# Fitting a nanobody to a TusA family sulfurtransferase

How can a binder cover a greasy helix that is studded with charges? That was the problem posed by this site on a TusA family sulfurtransferase from Desulfobacterales, where leucines and a valine lie among lysines and small polar residues beside a strand. Burying nonpolar surface is generally favorable, but taking water away from a polar group has a cost unless a new partner replaces it.

Target sequence: MSSNSKLDLTGVISPLCLLKCKSVLTGMKSGHVLEVLLQDSGVVEKLVKIIERSQDQVMESKMEKDLYRICIKKGSKT

Starting nanobody (VHH) sequence: QVQLVESGGGVVQAGGSLRLSCAASGSTLSGSVAAWYRQAPGNVRRLVAAILSDGDFINYEDSVRGRFTISRDNAENTVSLQMNSLKPEDTAIYYCNVWRYTLSRGEGYDSWGQGTQVTVSS

The two are predicted to dock like this:
């Protein structure tokens, strides 16, 4: 139960990255974590801003060898 | 698996309007990213517009922004593209696309319709 769900968005065009990430989060249960892989720092910045305005929470943001790994915890609905 | 059928294409004069519809069967569209793509002769298939299942998040290609409107009707299990102020450059085969993520597989999956022709004459 503690393993993260993973979403590899490397190679996906910037406009779709945000939509796909949001789609996966919408279908996740509260408290579960999604690990997202991205290649574009601009997309990471936009994604973090969108999550900060939502019920979900960015748990970690890390860069390794030109890849960005963003961990997002699904929040509760109000 | 989702089956997708496009309709509403045809021939229209520049400045005119068309409404494309994509009917899904075999599964609901909830939890998906729905999109319209187009492919002009001799070109690659390109994204036109995309919409989330709840309709809150929408993206348009720059050349169609302000002229095209993507929408979805979850009760009817359809995605639509309203195309206004049509130009000859909009001539293409338009394809409906649905992308869905399967948590158990950790993978996304694309479904495609067969396409509907839109021809805009000057």
């Amino acid at each position: 139960m503690s393993s993260n769900s993973k979403l590899d968005l490397t190679g996906v065009i910037s406009p779709l990255c945000l939509l796909k990430c949001k789609s996966v989060l919408t279908g996740m249960k509260s408290g579960h974590v999604l690990e997202v892989l991205l290649q574009d720092s601009g997309v990471v910045e936009k994604l973090v801003k969108i999550i900060e305005r939502s019920q979900d929470q960015v748990m970690e943001s890390k860069m390794e060898k030109d890849l960005y790994r963003i961990c997002i915890k699904k929040g509760s609905k109000t | 698996q989702v089956q997708l059928v496009e309709s509403g294409g045809g021939v229209v004069q520049a400045g005119g309007s068309l409404r494309l519809s994509c009917a899904a069967s075999g599964s609901t569209l909830s939890g998906s990213v729905a999109a319209w793509y187009r492919q002009a002769p001799g070109n690659v298939r390109r994204l036109v517009a995309a919409i989330l299942s709840d309709g809150d998040f929408i993206n348009y290609e720059d050349s169609v922004r302000g002229r095209f409107t993507i929408s979805r009707d979850n009760a009817e299990n359809t995605v639509s593209l309203q195309m206004n102020s049509l130009k000859p450059e909009d001539t293409a085969i338009y394809y409906c696309n649905v992308w869905r993520y399967t948590l158990s597989r950790g993978e996304g999956y694309d479904s495609w319709g067969q396409g509907t022709q839109v021809t805009v004459s000057s």

Every structure and binding outcome described here was computed rather than measured. Residues are numbered sequentially along each chain, without an antibody numbering scheme. Each design was made from, and compared with, the best one so far, called the current lead.

## Design 1: S32Y/F57K

In the starting binder, Ser32 in CDR1 grazed target Ser23, while Phe57 in CDR2 lay against target Leu19 and Ile50. According to the prediction, S32Y/F57K made the binder far worse at holding the target.

The nanobody adopted a different pose, with Lys57 against target Ile13 and Tyr32 lacking a steady partner. A charge may have been unwelcome on the nonpolar patch, though the bulkier tyrosine could also have contributed. The starting design remained the lead.

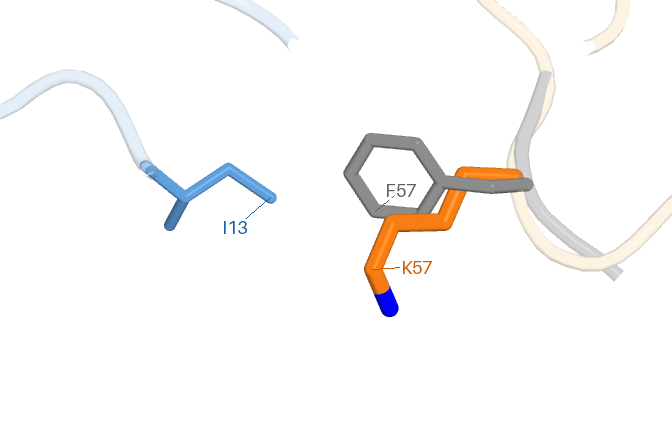
F57K near target Ile13, with the old binder laid onto the new pose, the old side chain in gray, the new one in orange and the target residue in blue. Only one of the repeated predictions is pictured each time, with dashes for its possible hydrogen bonds; the text counts only contacts that most of the models share.

## Design 2: F57L/T102S

This pair replaced binder Phe57, beside target Leu19 and Ile50, and Thr102, a CDR3 residue with no lasting target contact. With F57L/T102S, the binder's engagement with the target was predicted to be enhanced.

Leu57 settled against target Leu18 and Leu19, while Ser102 stayed unengaged. A branched aliphatic group may have fitted these leucines better than a flat ring, although an indirect effect of Ser102 could not be excluded. This design became the current lead.

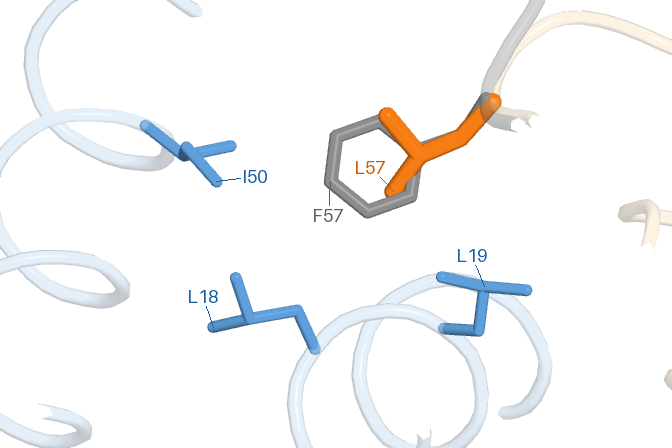
F57L with target Leu18, Leu19 and Ile50.

## Design 3: I51W/W99E

Binder Ile51 in CDR2 only brushed target Leu19, whereas Trp99 in CDR3 rested on target Leu7, Lys20 and Val24. In the I51W/W99E variant, predicted recognition of the target was far poorer.

The binder could not be placed reliably, so there were no new contacts to interpret. Glutamate probably could not replace the indole's broad nonpolar face, even near a lysine, and added bulk at position 51 may also have hurt. Neither substitution was kept.

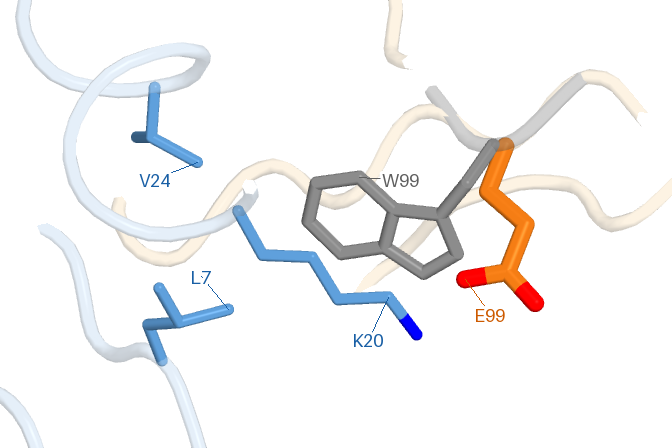
W99E, with the variant laid onto the earlier design's pose, beside target Leu7, Lys20 and Val24.

## Design 4: L52S/S53P

In the binder's CDR2, Leu52 touched target Leu19, Lys22 and Ser23, while Ser53 had no steady partner. When L52S/S53P was examined, computed binding was enhanced.

Ser52 kept only a glancing contact with target Leu19, but binder Pro53 and Trp99 both reached target Ser23. A smaller residue followed by a backbone-restricting proline may have let the loop sit more comfortably against the helix. Both substitutions passed into the current lead.

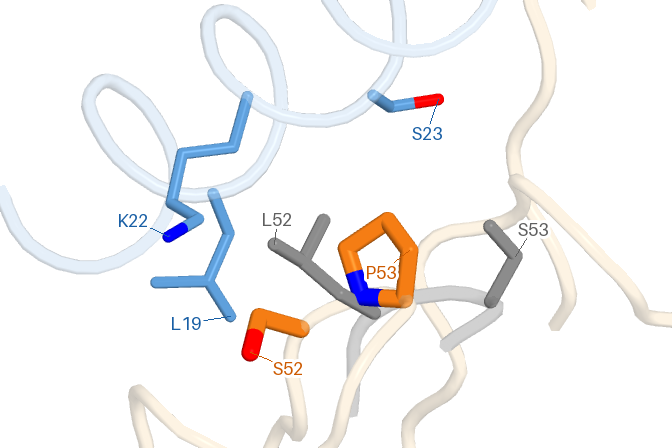
L52S/S53P with target Leu19, Lys22 and Ser23.

## Design 5: P53S/L57D

In the new lead, Pro53 met target Ser23, and Leu57 met target Leu19 and Lys22. Owing to P53S/L57D, the modelled complex weakened.

Asp57 formed a salt bridge with target Lys22, but binder Asp56 lost its own bridge to that lysine. Position 57 also let go of target Leu19, while target Ser23 lost binder Trp99 and was only skimmed by Ser53. The design seemed to exchange one ion pair for another while giving up packing, and it was set aside.

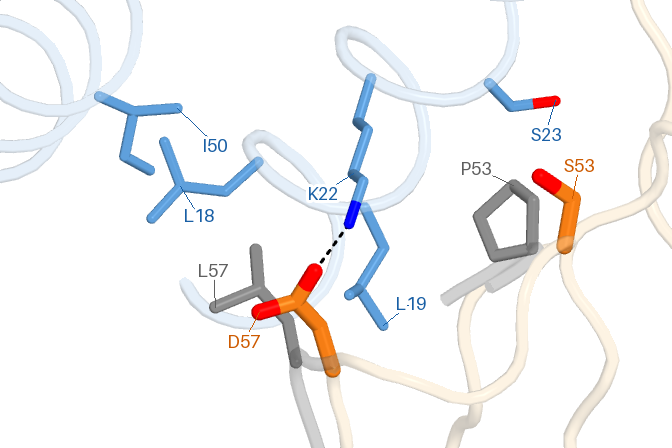
P53S/L57D with target Leu18, Leu19, Lys22, Ser23 and Ile50.

## Design 6: G31Y/Y101E

The backbone of binder Gly31 in CDR1 hydrogen-bonded to target Ser23. Binder Tyr101 in CDR3 lay across target Ser5, Leu7 and Val24 and hydrogen-bonded to the backbone of target Lys6. By the prediction, G31Y/Y101E left the binder far worse at holding the target.

Tyr31 kept the backbone bond and added target Thr26 and Gly27, but Glu101 retained only target Val24, and binder Leu103 left target Met28. Losing the attachment to the strand probably outweighed the gains along the helix. The lead was unchanged.

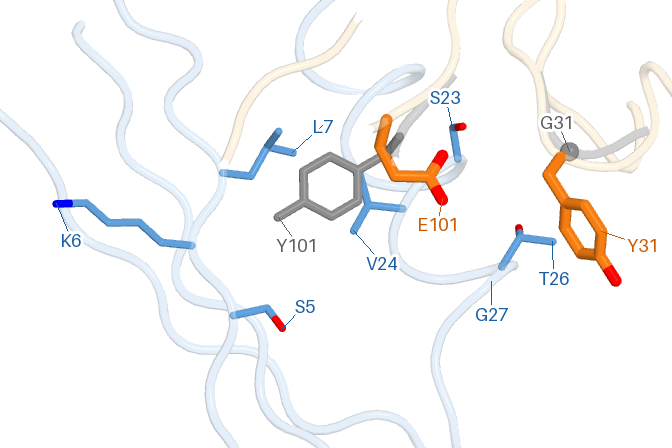
G31Y/Y101E with target Ser5, Lys6, Leu7, Ser23, Val24, Thr26 and Gly27.

## Design 7: N59W/L103N

Binder Asn59 in CDR2 sat against target Pro15, and Leu103 in CDR3 against target Met28. When the binder took on N59W/L103N, its predicted engagement was roughly preserved.

Trp59 still met target Pro15, while Asn103 left the methionine and just grazed target Ser5. Both positions may have been tolerant, or a gain at one may have offset a loss at the other. The pair was not carried forward.

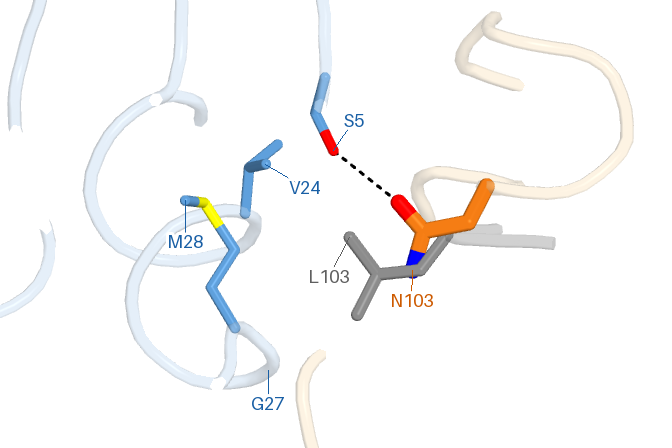
L103N with target Ser5, Val24, Gly27 and Met28.

## Design 8: L57F/N59G

Binder Leu57 contacted target Leu19 and Lys22, and Asn59 contacted target Pro15. In the L57F/N59G variant, recognition was computed to be poorer.

Phe57 returned to target Leu19 and Ile50, Gly59 scarcely reached target Pro15, and binder Trp99 lost target Ser23. This agreed with the preference for leucine suggested by design 2, although removing the side chain at position 59 could also explain it. The current lead stood.

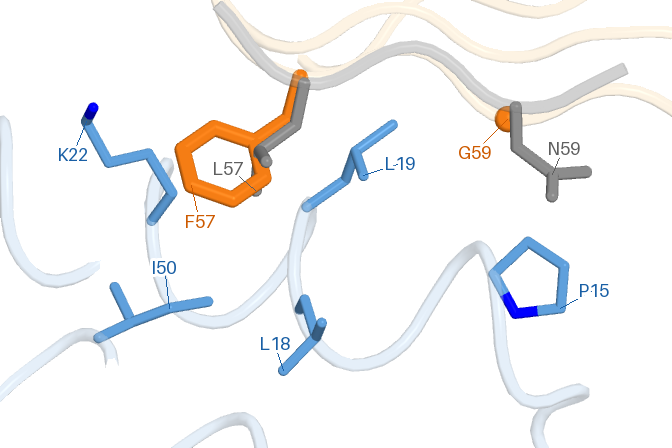
L57F/N59G with target Pro15, Leu18, Leu19, Lys22 and Ile50.

## Design 9: G31R/L103T

Binder Gly31 offered a backbone hydrogen bond to target Ser23, and Leu103 leaned on target Met28. Here G31R/L103T was examined, and predicted binding was essentially unaffected.

Arg31 preserved the bond and reached target Gly27, while Thr103 had no persistent contact. As in design 7, the leucine's contact with the methionine seemed either modest in value or replaceable. Neither substitution was adopted.

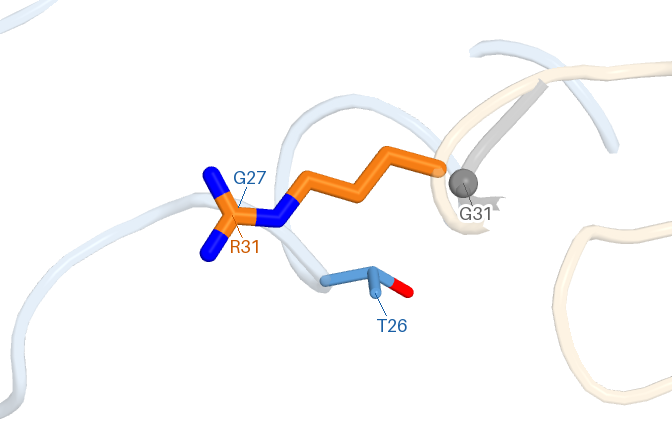
G31R with target Thr26 and Gly27.

## Design 10: S32L/Y101D

Binder Ser32 lightly touched target Ser23, while Tyr101 spanned the target's strand and its Val24. With S32L/Y101D, the predicted complex weakened greatly.

Leu32 found no steady partner, and Asp101 kept only target Val24. Binder Leu103 shifted from target Met28 to Ser5, and binder Leu47 and Asn59 made new interactions with target Pro15. These apparently could not compensate for a short acid replacing the tyrosine, though Leu32 may have shared the blame. The lead stayed as it was.

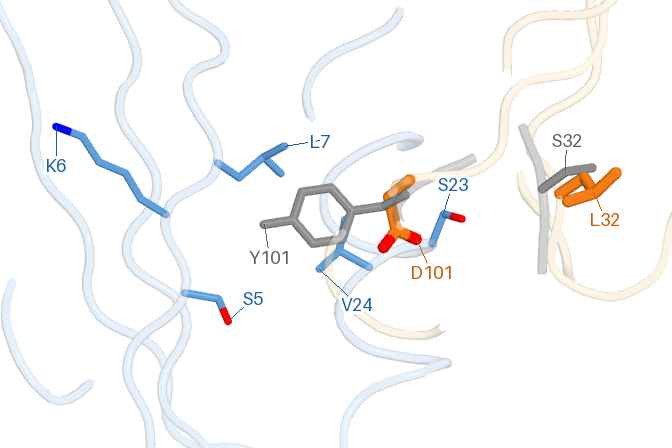
S32L/Y101D with target Ser5, Lys6, Leu7, Ser23 and Val24.

## Design 11: D56Q/W99D

Binder Asp56 in CDR2 formed a salt bridge with target Lys22, and Trp99 covered target Leu7, Lys20, Ser23 and Val24. According to the prediction, D56Q/W99D made the binder much worse at holding the target.

No trustworthy arrangement of the complex emerged. Removing the bridging charge and placing a carboxylate where the indole had been were both plausible causes. The design was dropped.

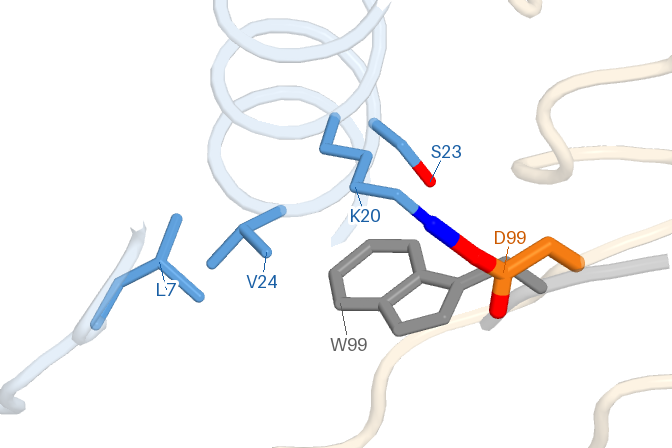
W99D with target Leu7, Lys20, Ser23 and Val24.

## Design 12: L57M/W99E

Binder Leu57 lay against target Leu19 and Lys22, while Trp99 joined target Leu7 to the helix face. With L57M/W99E, engagement was expected to be severely impaired.

The binder's position was again uncertain. Methionine is a mild replacement for leucine, and design 3 shared W99E, so suspicion fell mainly on the glutamate, although it was never tested alone. The current lead was retained.

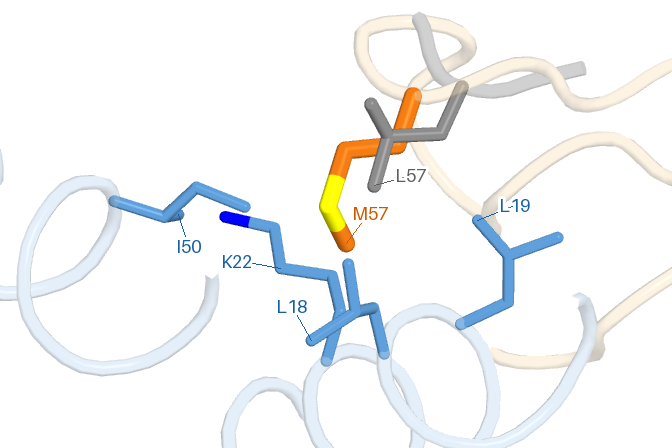
L57M with target Leu18, Leu19, Lys22 and Ile50.

## Design 13: S52I/D56E

Binder Ser52 skimmed target Leu19, and Asp56 paired with target Lys22. In the S52I/D56E variant, modelled recognition was poorer.

Ile52 made fuller contact with target Leu19, but Glu56 formed no salt bridge, and target Ser23 lost its interactions with binder Gly31 and Trp99. Bulk at position 52 may have nudged the binder away, and the longer acid may have misplaced its charge. Both were discarded.

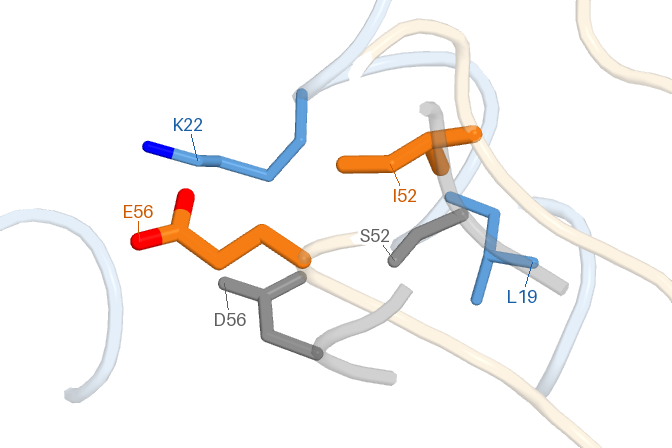
S52I/D56E with target Leu19 and Lys22.

## Design 14: W99Q/Y101L

Binder Trp99 and Tyr101 shared target Leu7 and Val24, with the tyrosine also bonding to the backbone of target Lys6. Under W99Q/Y101L, computed binding was sharply diminished.

Gln99 hydrogen-bonded to target Lys20, and Leu101 touched target Lys20 and Val24, but neither reached the strand. Even without introducing a charge, removing both rings appeared to cost more than the new contacts, including extra ones from binder Leu57 and Leu103, could repay. The lead did not change.

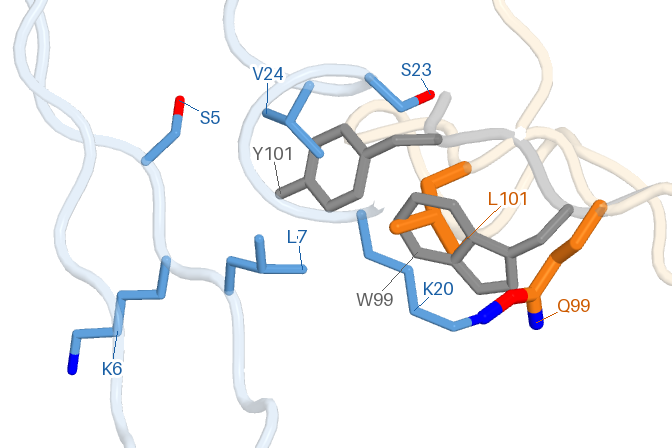
W99Q/Y101L with target Ser5, Lys6, Leu7, Lys20, Ser23 and Val24.

## Design 15: Y101E/G106Y

Binder Tyr101 held the target's strand and Val24, while Gly106, further along CDR3, only brushed target Lys6. Owing to Y101E/G106Y, the complex was predicted to weaken greatly.

Tyr106 lay against target Lys6 and made a backbone-to-backbone hydrogen bond with target Asp8. Yet Glu101 again kept only target Val24, and binder Leu103 lost target Met28. A new attachment nearby seemed unable to stand in for Tyr101, and the pair was not kept.

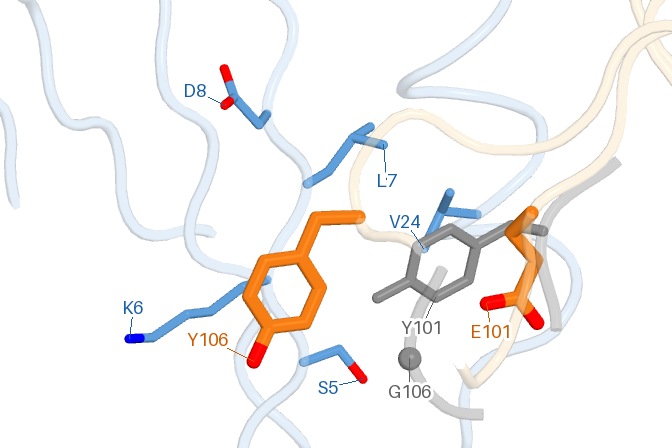
Y101E/G106Y with target Ser5, Lys6, Leu7, Asp8 and Val24.

## Design 16: V33A/W99L

Binder Val33 in CDR1 rested on target Leu19 and Lys20, sharing that lysine with binder Trp99. The prediction was that V33A/W99L made the binder far worse at holding the target.

No dependable binding geometry was found. Both replacements were nonpolar but smaller, suggesting that this region needed size and shape as well as hydrophobicity. The current lead remained.

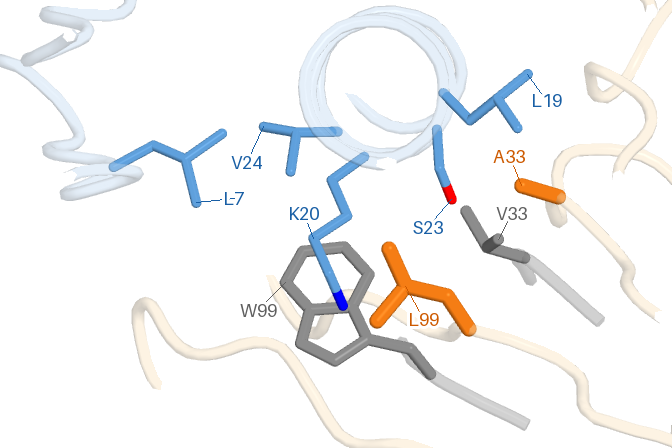
V33A/W99L with target Leu7, Leu19, Lys20, Ser23 and Val24.

## Design 17: G31D/I51H

Binder Gly31 bonded through its backbone to target Ser23, and Ile51 lay just within reach of target Leu19. Once the binder took on G31D/I51H, its predicted engagement was impaired.

Both positions kept their contacts, which therefore did not explain the result. Elsewhere, binder Leu57 gained target Ile50 while binder Asp56 lost its bridge to target Lys22, perhaps reflecting a shift in CDR2. The design was set aside.

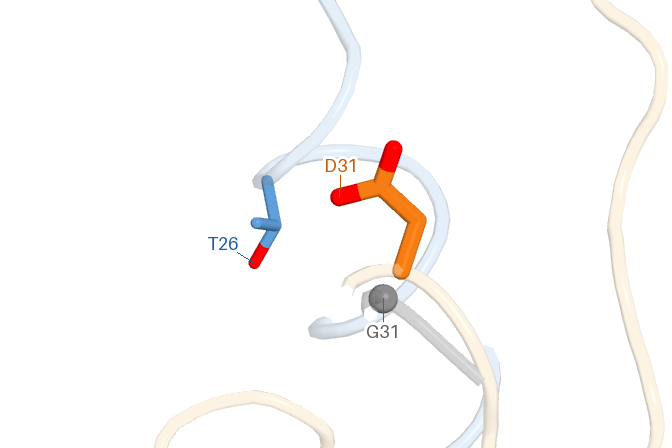
G31D with target Thr26.

## Design 18: G31P/L103F

This design replaced binder Gly31, with its backbone bond to target Ser23, and Leu103, which touched target Met28. In the G31P/L103F variant, predicted recognition was better.

Pro31 lay against target Thr26 and Gly27, and Phe103 spread over target Val24, Gly27 and Met28. Binder Ser32 now supplied the backbone bond to target Ser23, while binder Pro53 and Leu57 gained target Thr26 and Ile50, respectively. Together the two rings probably covered the end of the helix more completely. This design became the current lead.

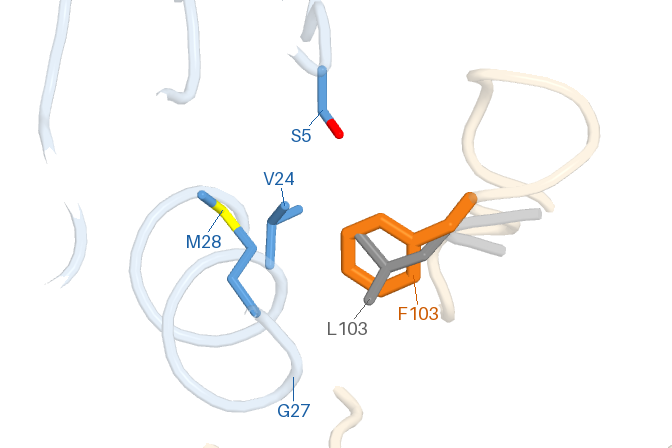
L103F with target Ser5, Val24, Gly27 and Met28.

## Design 19: N59D/W99R

Binder Asn59 touched target Pro15, and Trp99 still covered target Leu7, Lys20, Ser23 and Val24. When N59D/W99R was examined, predicted binding was greatly diminished.

The complex could not be modelled with confidence. Arginine would have brought a positive charge near target Lys20 while removing the indole, a likely penalty, although Asp59 may have added to it. Neither substitution was kept.

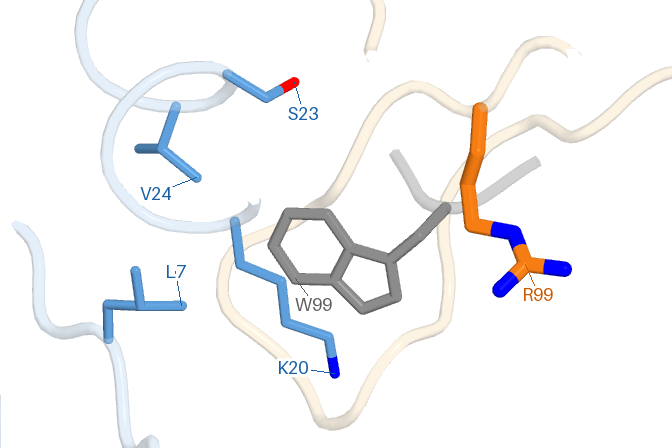
W99R with target Leu7, Lys20, Ser23 and Val24.

## The final design

The best overall was design 18, which carried G31P/L52S/S53P/F57L/T102S/L103F relative to the start. It was predicted to bind far better than the starting nanobody, and its interface was modelled with confidence.

Final sequence: QVQLVESGGGVVQAGGSLRLSCAASGSTLSPSVAAWYRQAPGNVRRLVAAISPDGDLINYEDSVRGRFTISRDNAENTVSLQMNSLKPEDTAIYYCNVWRYSFSRGEGYDSWGQGTQVTVSS

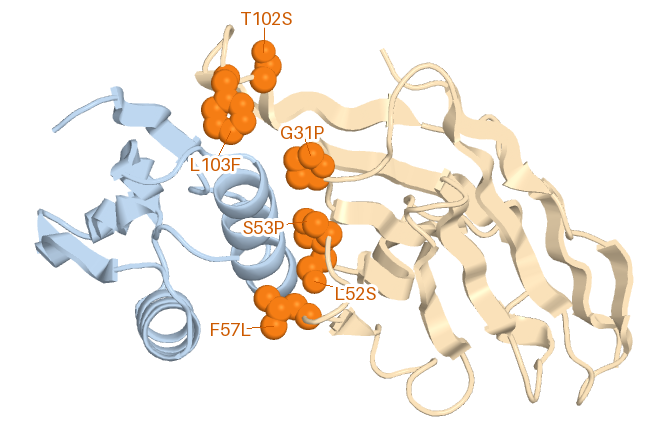
The whole final complex, with the target in pale blue, the binder in pale orange and the side chains that differ from the start as orange spheres.

## What this target wants from a binder

Because substitutions always came in pairs, preferences at single positions remain inferences. Most consistently, the predictions favored two large aromatics in the binder's CDR3: Trp99 over target Leu7, Lys20, Ser23 and Val24, and Tyr101 reaching from target Val24 to the strand, where it bonded to the backbone of target Lys6. Every design that replaced either fared far worse, whether the newcomer was charged, polar or aliphatic.

Along the helix, the predictions favored an aliphatic binder Leu57 against target Leu18, Leu19 and Ile50, a short acidic Asp56 paired with target Lys22, and a small Ser52 followed by Pro53. At the helix's end, they favored binder Pro31 together with Phe103, although both positions also accepted polar residues. Binder Val33, Leu47 and Asn59 completed the interface around target Pro15, Leu16, Leu19 and Lys20.

The changes to avoid, on this evidence, were charges at binder positions 57, 99 and 101, bulk at position 52, and anything that displaced the Asp56 salt bridge. Despite its lysines, this site was best served in the predictions by close-fitting nonpolar side chains with a few well-placed polar partners.